Researcher: The surface this antibody Fv covers on TIC22, a pea chloroplast protein, is a hydrophobic patch of helix, strand and loop, bordered by charged side chains.

The target sequence is ATLTPNHVAKSLAGTSVYTVSNSDNEFVLMSDAEGAKSIGLLCFRQEDAEAFLAQVRSRKKEFRGGAKVVPITLDQVYMLKVEGIAFRFLPDPVQIKNALELRAANRGSFDGVPVFQSDLLVVKKKNKRYCPVYFSKEDLEYELSKVSRSSKGVGVSQHIMVGSFEDVLKKMELSEKSSGWEDLVFIPPGKKHSQHMQEVIA

The starting binder is VH: EVQLVQSGAEVKKPGESLKISCKGSGYSFTKYWLGWVRQMPGKGLDWIGWIYPGDSETTYSPSFQGQVTMSVDKSITTAYLQWNSLKASDTAMYYCARLSEYNFHGMDVWGQGTLVTVSS VL: DIQMTQSPSSLSASVGDRVTITCRASQGIGTWLAWYQQKPEKAPKSLIYYAYSRQWGVPSRFSGSGSGTDFTLTISSLQPEDFATYYCQQYNSWPDTFGQGTKLEIK

The two are predicted to dock like this:
């Protein structure tokens, strides 16, 4: 049996992204790069959504007085995606740079929203083990420094793997029980990680 | 297919007038800003300005303000760049380009260019 | 006006090389930066928009990064068809401005 949409949505709880809405609280949509469909833009940084809002206002007179940036959580986004709404994510450019640097060591390229993971970190909650997946490499490095303090922190970045959020979601949607994909939890970027981390393996 | 097709090369003398064209097809012409870019021989790209065919709103680069006129005829989905009195320094390749929706993707479709040669 | 400075102005490289071109803005432009490829006697072609996103149909060997004032275009494994001049352009603030160009020659 594959993972349910509600299970996948739960793994995404607590992470906010930002979009632009009109005065009627409808998403501002635009053509995708191919011009084939309409998409809603979802920014991991509020400042990117504010910059997009400025473009929307400058290019369309009808939006100058009523358009605004609104937050939405990734679990809500996921459920809207299940209902058939198309979205495009804009990641934090710092995390794009981090992903390219990690992939440069293997002569690879990177597409999508970066996510970061280390097999040295496990979160335990209510007798279950969860594998944390971070949207911020810096947040992961901070947690790794706490675990590897006795080892002097040498090679902390060697334990960091990078992937695309889109690929991880696709694998979760297609995965069966006991594959390990049901144990992922996504960690929001920023200073909330100390409140969200239940347990760190020492 | 989205296309911008420009008028043919022009050879002119200083002081003459000129109007070159850019015809859009395969998209809603009045819904996208359209811009003009100059490339002098062996040089880089210079932004001339943008026009919104829906209401003919224009925005010119300061260095081109008063030097050229942008206009559109939306009934034939065609934009124009016009000089009243050409100078030898106007010799260049001129491109039109479509601005993507909300400028998010930048200039996503380019015309093939119109070479303008102004010489005595 | 925001000035865009590219470096290097030209470079030579072999097929298969990793090539990096840089672009610096005279003031912050967020991520509103595009990269264009122009081959001799052809119109420019859009490669990268919003600093790091590939335009439709652009091969994955092209990547962009940066925000604020410092930006890079990387070609991870150079191909013979990549011989061209590359331009950056800011489109954060009017008037939009281009870099001077970087001519890439293949040995």
């Amino acid at each position: 049996a594959t993972l349910t949409p509600n299970h996948v949505a739960k793994s995404l709880a607590g992470t906010s992204v930002y979009t632009v809405s009109n005065s009627d609280n409808e998403f501002v949509l635009m053509s995708d790069a191919e011009g084939a469909k309409s998409i809603g833009l979802l920014c991991f940084r509020q400042e990117d959504a504010e910059a997009f809002l400025a473009q929307v206002r400058s290019r369309k007179k009808e939006f100058r007085g009523g358009a605004k940036v609104v937050p939405i959580t990734l679990d809500q986004v996921y459920m809207l995606k299940v209902e058939g709404i198309a979205f495009r994510f804009l990641p934090d450019p710092v995390q794009i740079k981090n992903a390219l640097e990690l992939r440069a060591a293997n002569r690879g390229s990177f597409d999508g929203v970066p996510v970061f993971q280390s097999d040295l970190l496990v979160v335990k909650k209510k007798n279950k083990r969860y594998c944390p997946v971070y949207f911020s490499k810096e947040d992961l490095e901070y947690e790794l420094s706490k675990v590897s303090r006795s080892s002097k922190g040498v090679g902390v970045s060697q334990h960091i793997m990078v992937g695309s959020f889109e690929d991880v979601l696709k694998k979760m949607e297609l995965s069966e029980k006991s594959s390990g994909w049901e144990d992922l939890v996504f960690i929001p970027p920023g200073k909330k990680h100390s409140q969200h981390m239940q347990e760190v393996i020492a | 297919e989205v296309q911008l097709v420009q008028s043919g090369a022009e050879v002119k003398k200083p002081g003459e007038s000129l109007k070159i064209s850019c015809k859009g097809s395969g998209y809603s012409f009045t819904k996208y800003w359209l811009g003009w870019v100059r490339q002098m021989p062996g040089k880089g790209l210079d932004w001339i300005g943008w026009i919104y065919p829906g209401d003919s709103e224009t925005t010119y680069s300061p260095s081109f303000q008063g030097q050229v006129t942008m206009s559109v005829d939306k009934s034939i989905t065609t934009a124009y760049l016009q000089w009243n009195s050409l100078k030898a320094s106007d010799t260049a390749m001129y491109y039109c380009a479509r601005l993507s929706e909300y400028n998010f993707h930048g200039m996503d479709v380019w015309g093939q260019g119109t070479l303008v040669t102004v010489s005595s | 006006d925001i000035q865009m400075t590219q470096s290097p102005s030209s470079l030579s490289a072999s097929v298969g090389d990793r090539v990096t071109i840089t672009c610096r803005a005279s003031q912050g432009i967020g991520t509103w930066l595009a990269w264009y490829q122009q081959k001799p006697e052809k119109a420019p072609k859009s490669l990268i928009y919003y600093a790091y996103s590939r335009q439709w149909g652009v091969p994955s060997r092209f990547s962009g990064s940066g925000s604020g004032t410092d930006f890079t275009l990387t070609i991870s494994s150079l191909q013979p068809e990549d011989f061209a001049t590359y331009y950056c352009q800011q489109y954060n603030s009017w008037p939009d401005t281009f870099g001077q160009g970087t001519k890439l020659e293949i040995k």

How do they meet?

Modeller: Every structure and binding change here is a computational prediction, not an observation. HC and LC mark the binder's heavy and light chains, each numbered sequentially; unmarked residues are the target's. In CDR-H3, HC Tyr102 and HC Phe104 cover the patch around Met30. Other heavy-chain residues face Arg59 and Lys61, while the light chain spans Arg88 to Pro93.

Researcher: With that as the baseline, what does HC F104V + LC R54Y do?

Modeller: The design is predicted to bind far more weakly, with no reliable placement. In the baseline, HC Phe104 rests on Met30, Leu41 and Leu90, and LC Arg54 pairs with Asp111. Valine may be too short and tyrosine lacks the charge, but their effects cannot be separated.

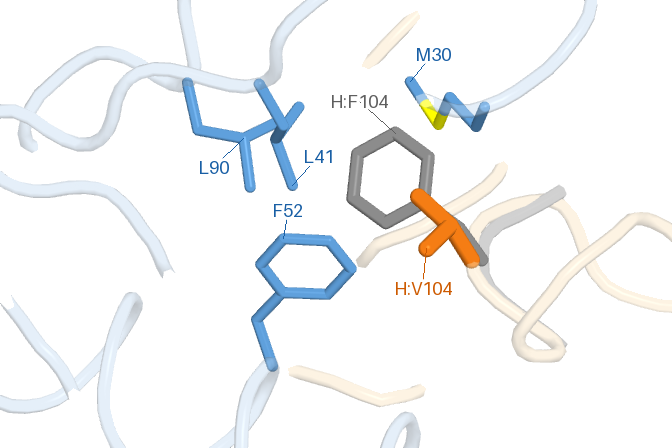
HC F104V is shown with Met30, Leu41, Phe52 and Leu90, the old side chain gray, the new orange and target residues blue. These views use one predicted model apiece and draw its polar contacts as dashes; a bond that most other predictions lack is treated as absent in the text.

Researcher: And LC T31Q, in CDR-L1?

Modeller: The modelled interface deteriorates. Glutamine keeps the Pro93 contact and adds a hydrogen bond to Asp48, but LC Tyr52 leaves Pro93, and hydrogen bonds to Arg88 and Ser31 are lost. Those losses may outweigh the gain.

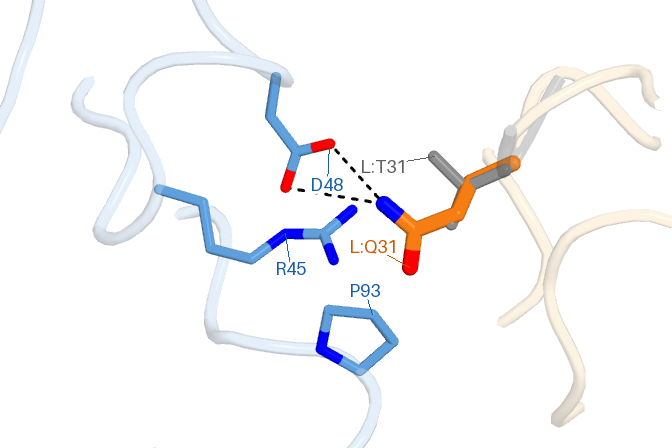
LC T31Q appears with Arg45, Asp48 and Pro93.

Researcher: What about HC Y102F + LC R54L?

Modeller: This design is predicted to bind more tightly and becomes the baseline. HC Phe102 keeps tyrosine's contacts, including Val28, Met30, Phe52 and Phe63, so the hydroxyl seems unnecessary in this greasy spot. LC Leu54 trades the Asp111 salt bridge for contact with Ser109, and HC Glu101 gains a bridge to Lys60. Either mutation could supply the benefit.

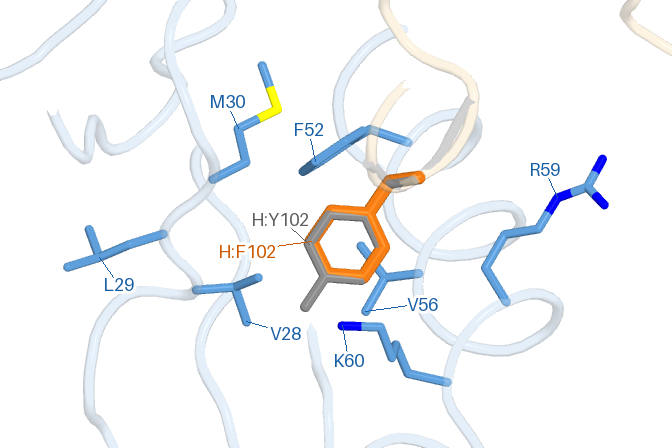
HC Y102F is shown among Val28, Met30, Phe52, Val56 and Lys60.

Researcher: How does HC H105R + LC T31W fare?

Modeller: It is predicted to be very harmful. HC Arg105 bonds to the Ser31 backbone but gives up histidine's packing against Asp32 and Ala33, so that loop may prefer a ring. LC Trp31 still meets Pro93, though LC Tyr52 loses its bond to Pro91, so the light-chain mutation may contribute too.

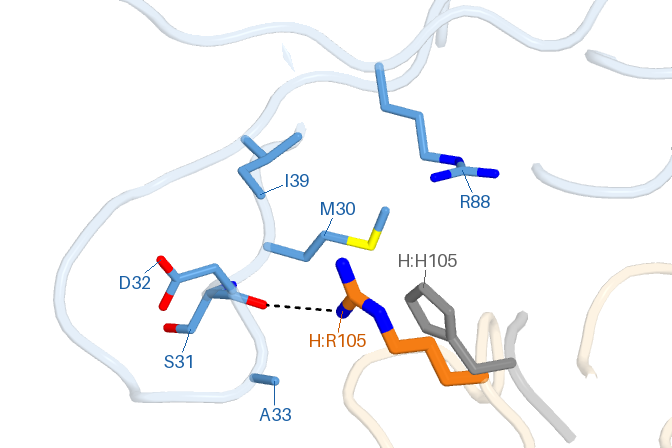
HC H105R appears beside Met30 to Ala33, Ile39 and Arg88.

Researcher: And HC N103D + LC D96Y?

Modeller: The modelled interface improves, and both mutations are carried forward. HC Asn103 only grazes Gln55 and Arg59, whereas aspartate packs against both and forms a salt bridge with Arg59. In CDR-L3, LC Tyr96 hydrogen-bonds to the same arginine, replacing a residue with no lasting contact. Together they plausibly give its positive charge better partners.

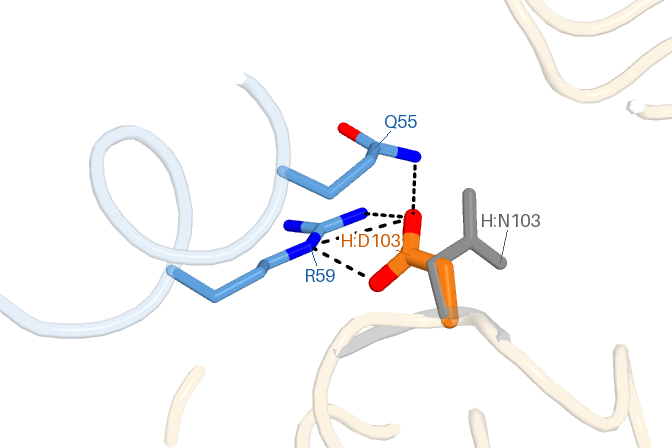
HC N103D is drawn with Gln55 and Arg59.

Researcher: What happens with HC E101V + HC F102V + HC D103S?

Modeller: Predicted binding is far weaker. The CDR-H3 loop loses its ring on the hydrophobic patch and its salt bridges to Lys60 and Arg59. The antibody settles elsewhere, near Gln117 and Asp119, suggesting that this stretch anchors it.

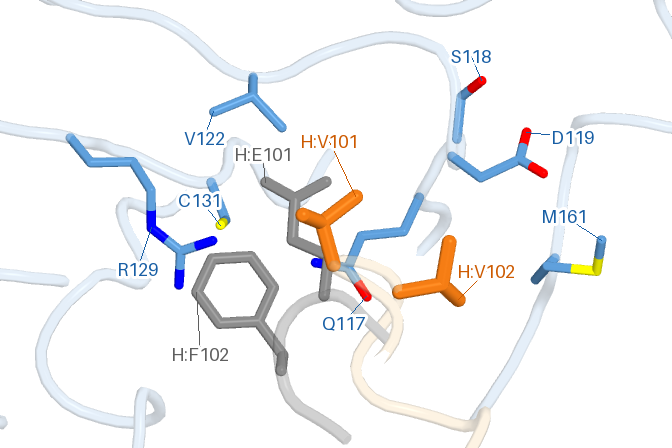
HC F102V and HC E101V appear near Gln117, Asp119, Val122 and Met161, with the baseline overlaid on this design's pose.

Researcher: And HC E101T alone?

Modeller: That is predicted to be very harmful, leaving no dependable pose. Glutamate lies against Met30, bonds to the Ser31 backbone and pairs with Lys60. Short, neutral threonine probably cannot do the same.

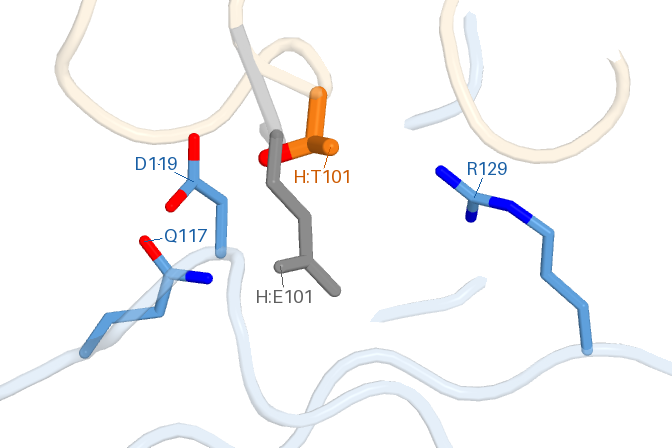
HC E101T appears with Gln117, Asp119 and Arg129, with the baseline overlaid on this design's pose.

Researcher: What of HC Y52D + LC Y50A + LC W56K?

Modeller: The combination is predicted to be harmless but no better, so the baseline stays. LC Lys56 adds a salt bridge to Glu34, where tryptophan only packs. Meanwhile LC Ala50 largely lets go of Leu90, and HC Asp52 loses tyrosine's faint touch on Lys60. Gains and losses may cancel.

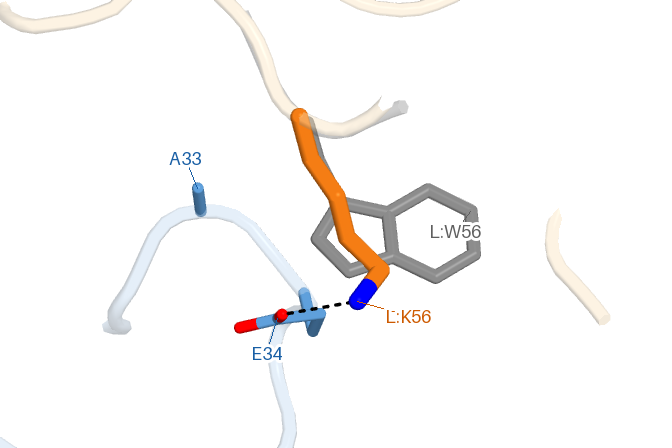
LC W56K is shown beside Ala33 and Glu34.

Researcher: And HC Y52D + HC F104I + LC W56Q?

Modeller: The modelled interface deteriorates sharply. HC Asp52 now pairs with Lys60, but HC Ile104 loses Met30 and LC Gln56 leaves Glu34. The antibody shifts, breaking the hold of HC Glu101 on Met30 and Ser31 and the salt bridge to Arg59. The missing HC Phe104 ring is a plausible cause, though it is not isolated.

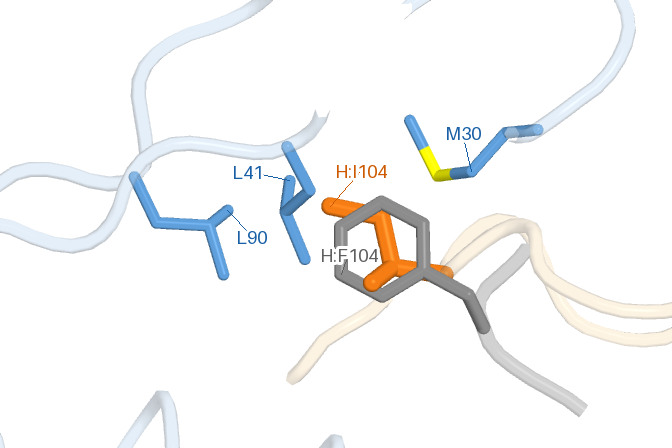
HC F104I is drawn with Met30, Leu41 and Leu90.

Researcher: How about HC W50I + HC H105Y + LC W56R?

Modeller: This set is predicted to be helpful and joins the baseline. HC Tyr105 keeps histidine's contacts with Asp32 and Ala33, adding Met30 and a hydrogen bond to the Ser31 backbone. Like the tryptophans they replace, HC Ile50 only brushes Arg59 and LC Arg56 rests on Glu34. HC Trp33 gains a bond to the Arg59 backbone, while HC Glu101 loses its Lys60 bridge. Tyrosine's wider coverage could explain the gain, but the credit belongs to the set.

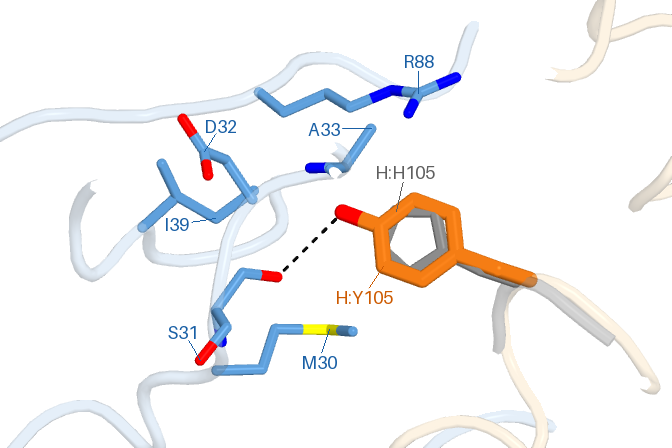
HC H105Y appears beside Met30 to Ala33, Ile39 and Arg88.

Researcher: What does HC E57Y + LC S53Y give?

Modeller: It is predicted to bind more weakly. LC Tyr53 swaps serine's hydrogen bond to Arg88 for packing against Arg88 and Leu90 and a bond to the Phe89 backbone. HC Tyr57 loses glutamate's marginal contact with Lys61 and Arg64. The contacts do not clearly explain the decline.

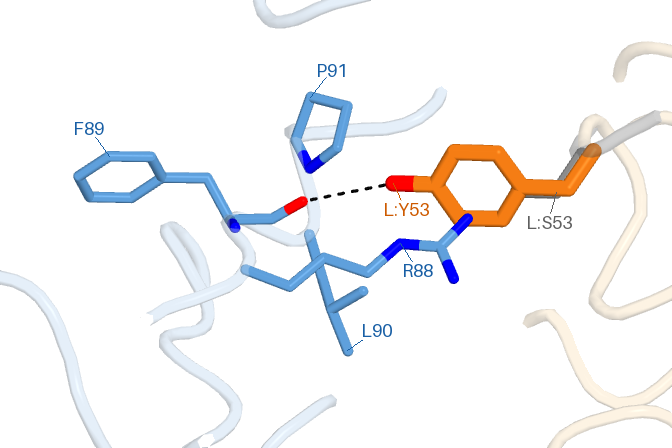
LC S53Y is shown with Arg88, Phe89, Leu90 and Pro91.

Researcher: And HC W33R + HC I50W + HC Y105H?

Modeller: The modelled interface deteriorates greatly, and the antibody moves toward Asp119 and Ser179. The latter two mutations restore residues compatible with the original pose, so suspicion falls on HC W33R. It replaces a CDR-H1 ring lying against Arg59 with a positive charge that could repel it.

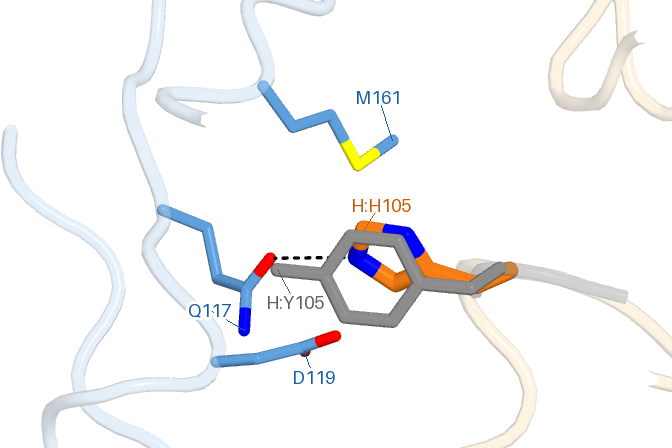
HC Y105H appears with Gln117, Asp119 and Met161, with the baseline overlaid on this design's pose.

Researcher: What about HC E57Y + LC N92G?

Modeller: Predicted binding is essentially unchanged, and the baseline stays. HC Tyr57 finds no steady partner, and LC Gly92 skims Gln55 as asparagine does. HC Asp55 loses its Lys61 salt bridge at no evident cost. This suggests LC S53Y causes the harm in the earlier pairing.

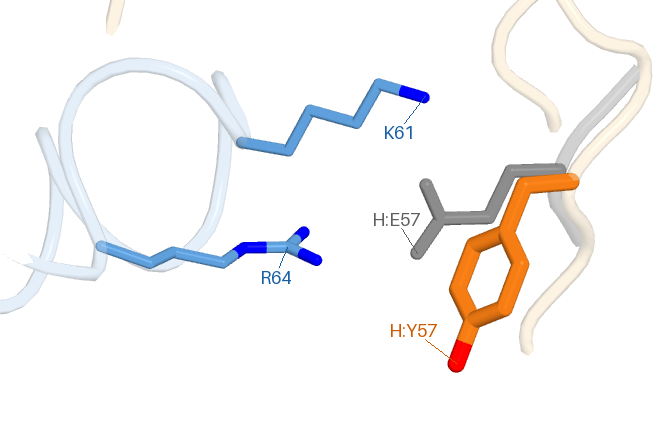
HC E57Y is drawn with Lys61 and Arg64.

Researcher: And HC E101I + LC T31F?

Modeller: The design is predicted to bind far more weakly, and its placement is uncertain. Isoleucine cannot make glutamate's hydrogen bond to Ser31, which fits the threonine result, although a bulky LC Phe31 beside Pro93 may also hurt.

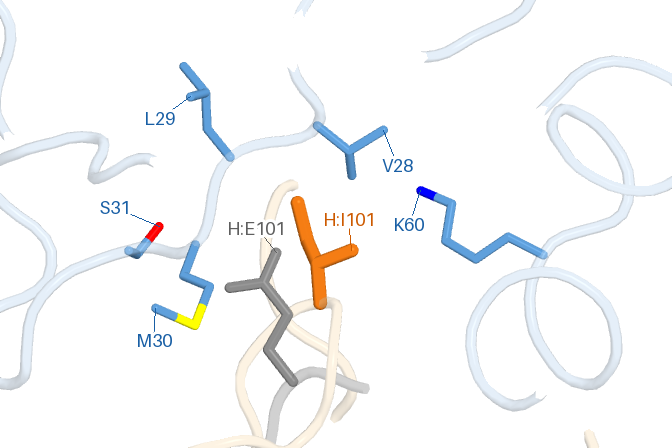
HC E101I is shown with Val28 to Ser31 and Lys60.

Researcher: Which design comes out best overall?

Modeller: The one carrying HC W50I + HC Y102F + HC N103D + HC H105Y + LC R54L + LC W56R + LC D96Y. It is predicted to bind far more tightly than the start, with a confidently modelled interface.

Its sequence is VH: EVQLVQSGAEVKKPGESLKISCKGSGYSFTKYWLGWVRQMPGKGLDWIGIIYPGDSETTYSPSFQGQVTMSVDKSITTAYLQWNSLKASDTAMYYCARLSEFDFYGMDVWGQGTLVTVSS VL: DIQMTQSPSSLSASVGDRVTITCRASQGIGTWLAWYQQKPEKAPKSLIYYAYSLQRGVPSRFSGSGSGTDFTLTISSLQPEDFATYYCQQYNSWPYTFGQGTKLEIK

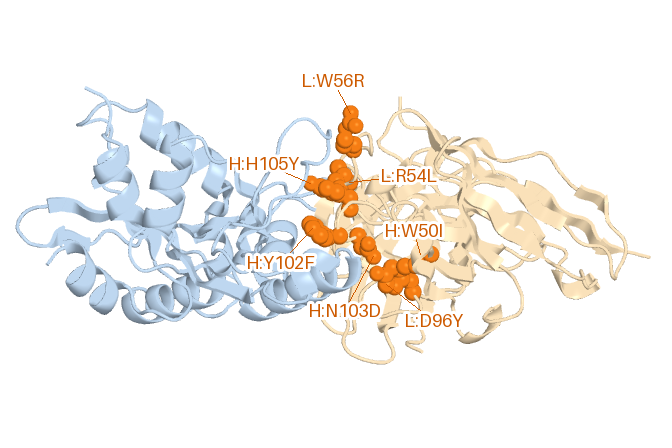
The whole final complex shows the target in pale blue, the binder in pale orange and side chains differing from the start as orange spheres.

Researcher: So what does this target want from a binder?

Modeller: The predictions favor an aromatic CDR-H3 around Met30: HC Phe102 toward Phe52, HC Phe104 toward Leu41 and Leu90, and HC Tyr105 along Ser31 to Ala33. HC Glu101 appears crucial, probably for reaching Met30 and the Ser31 backbone, since the best design lacks its Lys60 bridge. Arg59 is best met by a ring, an acid and a hydroxyl, from HC Trp33, HC Asp103 and LC Tyr96. Small polar residues are favored at LC Thr31 and LC Ser53, while HC Glu57 and LC Asn92 seem replaceable.

The predictions argue against branched substitutes for HC Glu101 or either phenylalanine, arginine in place of HC Trp33 or HC Tyr105, and extra bulk at those small light-chain sites. Most of this is inferred from combined mutations; only HC E101T and LC T31Q stand alone.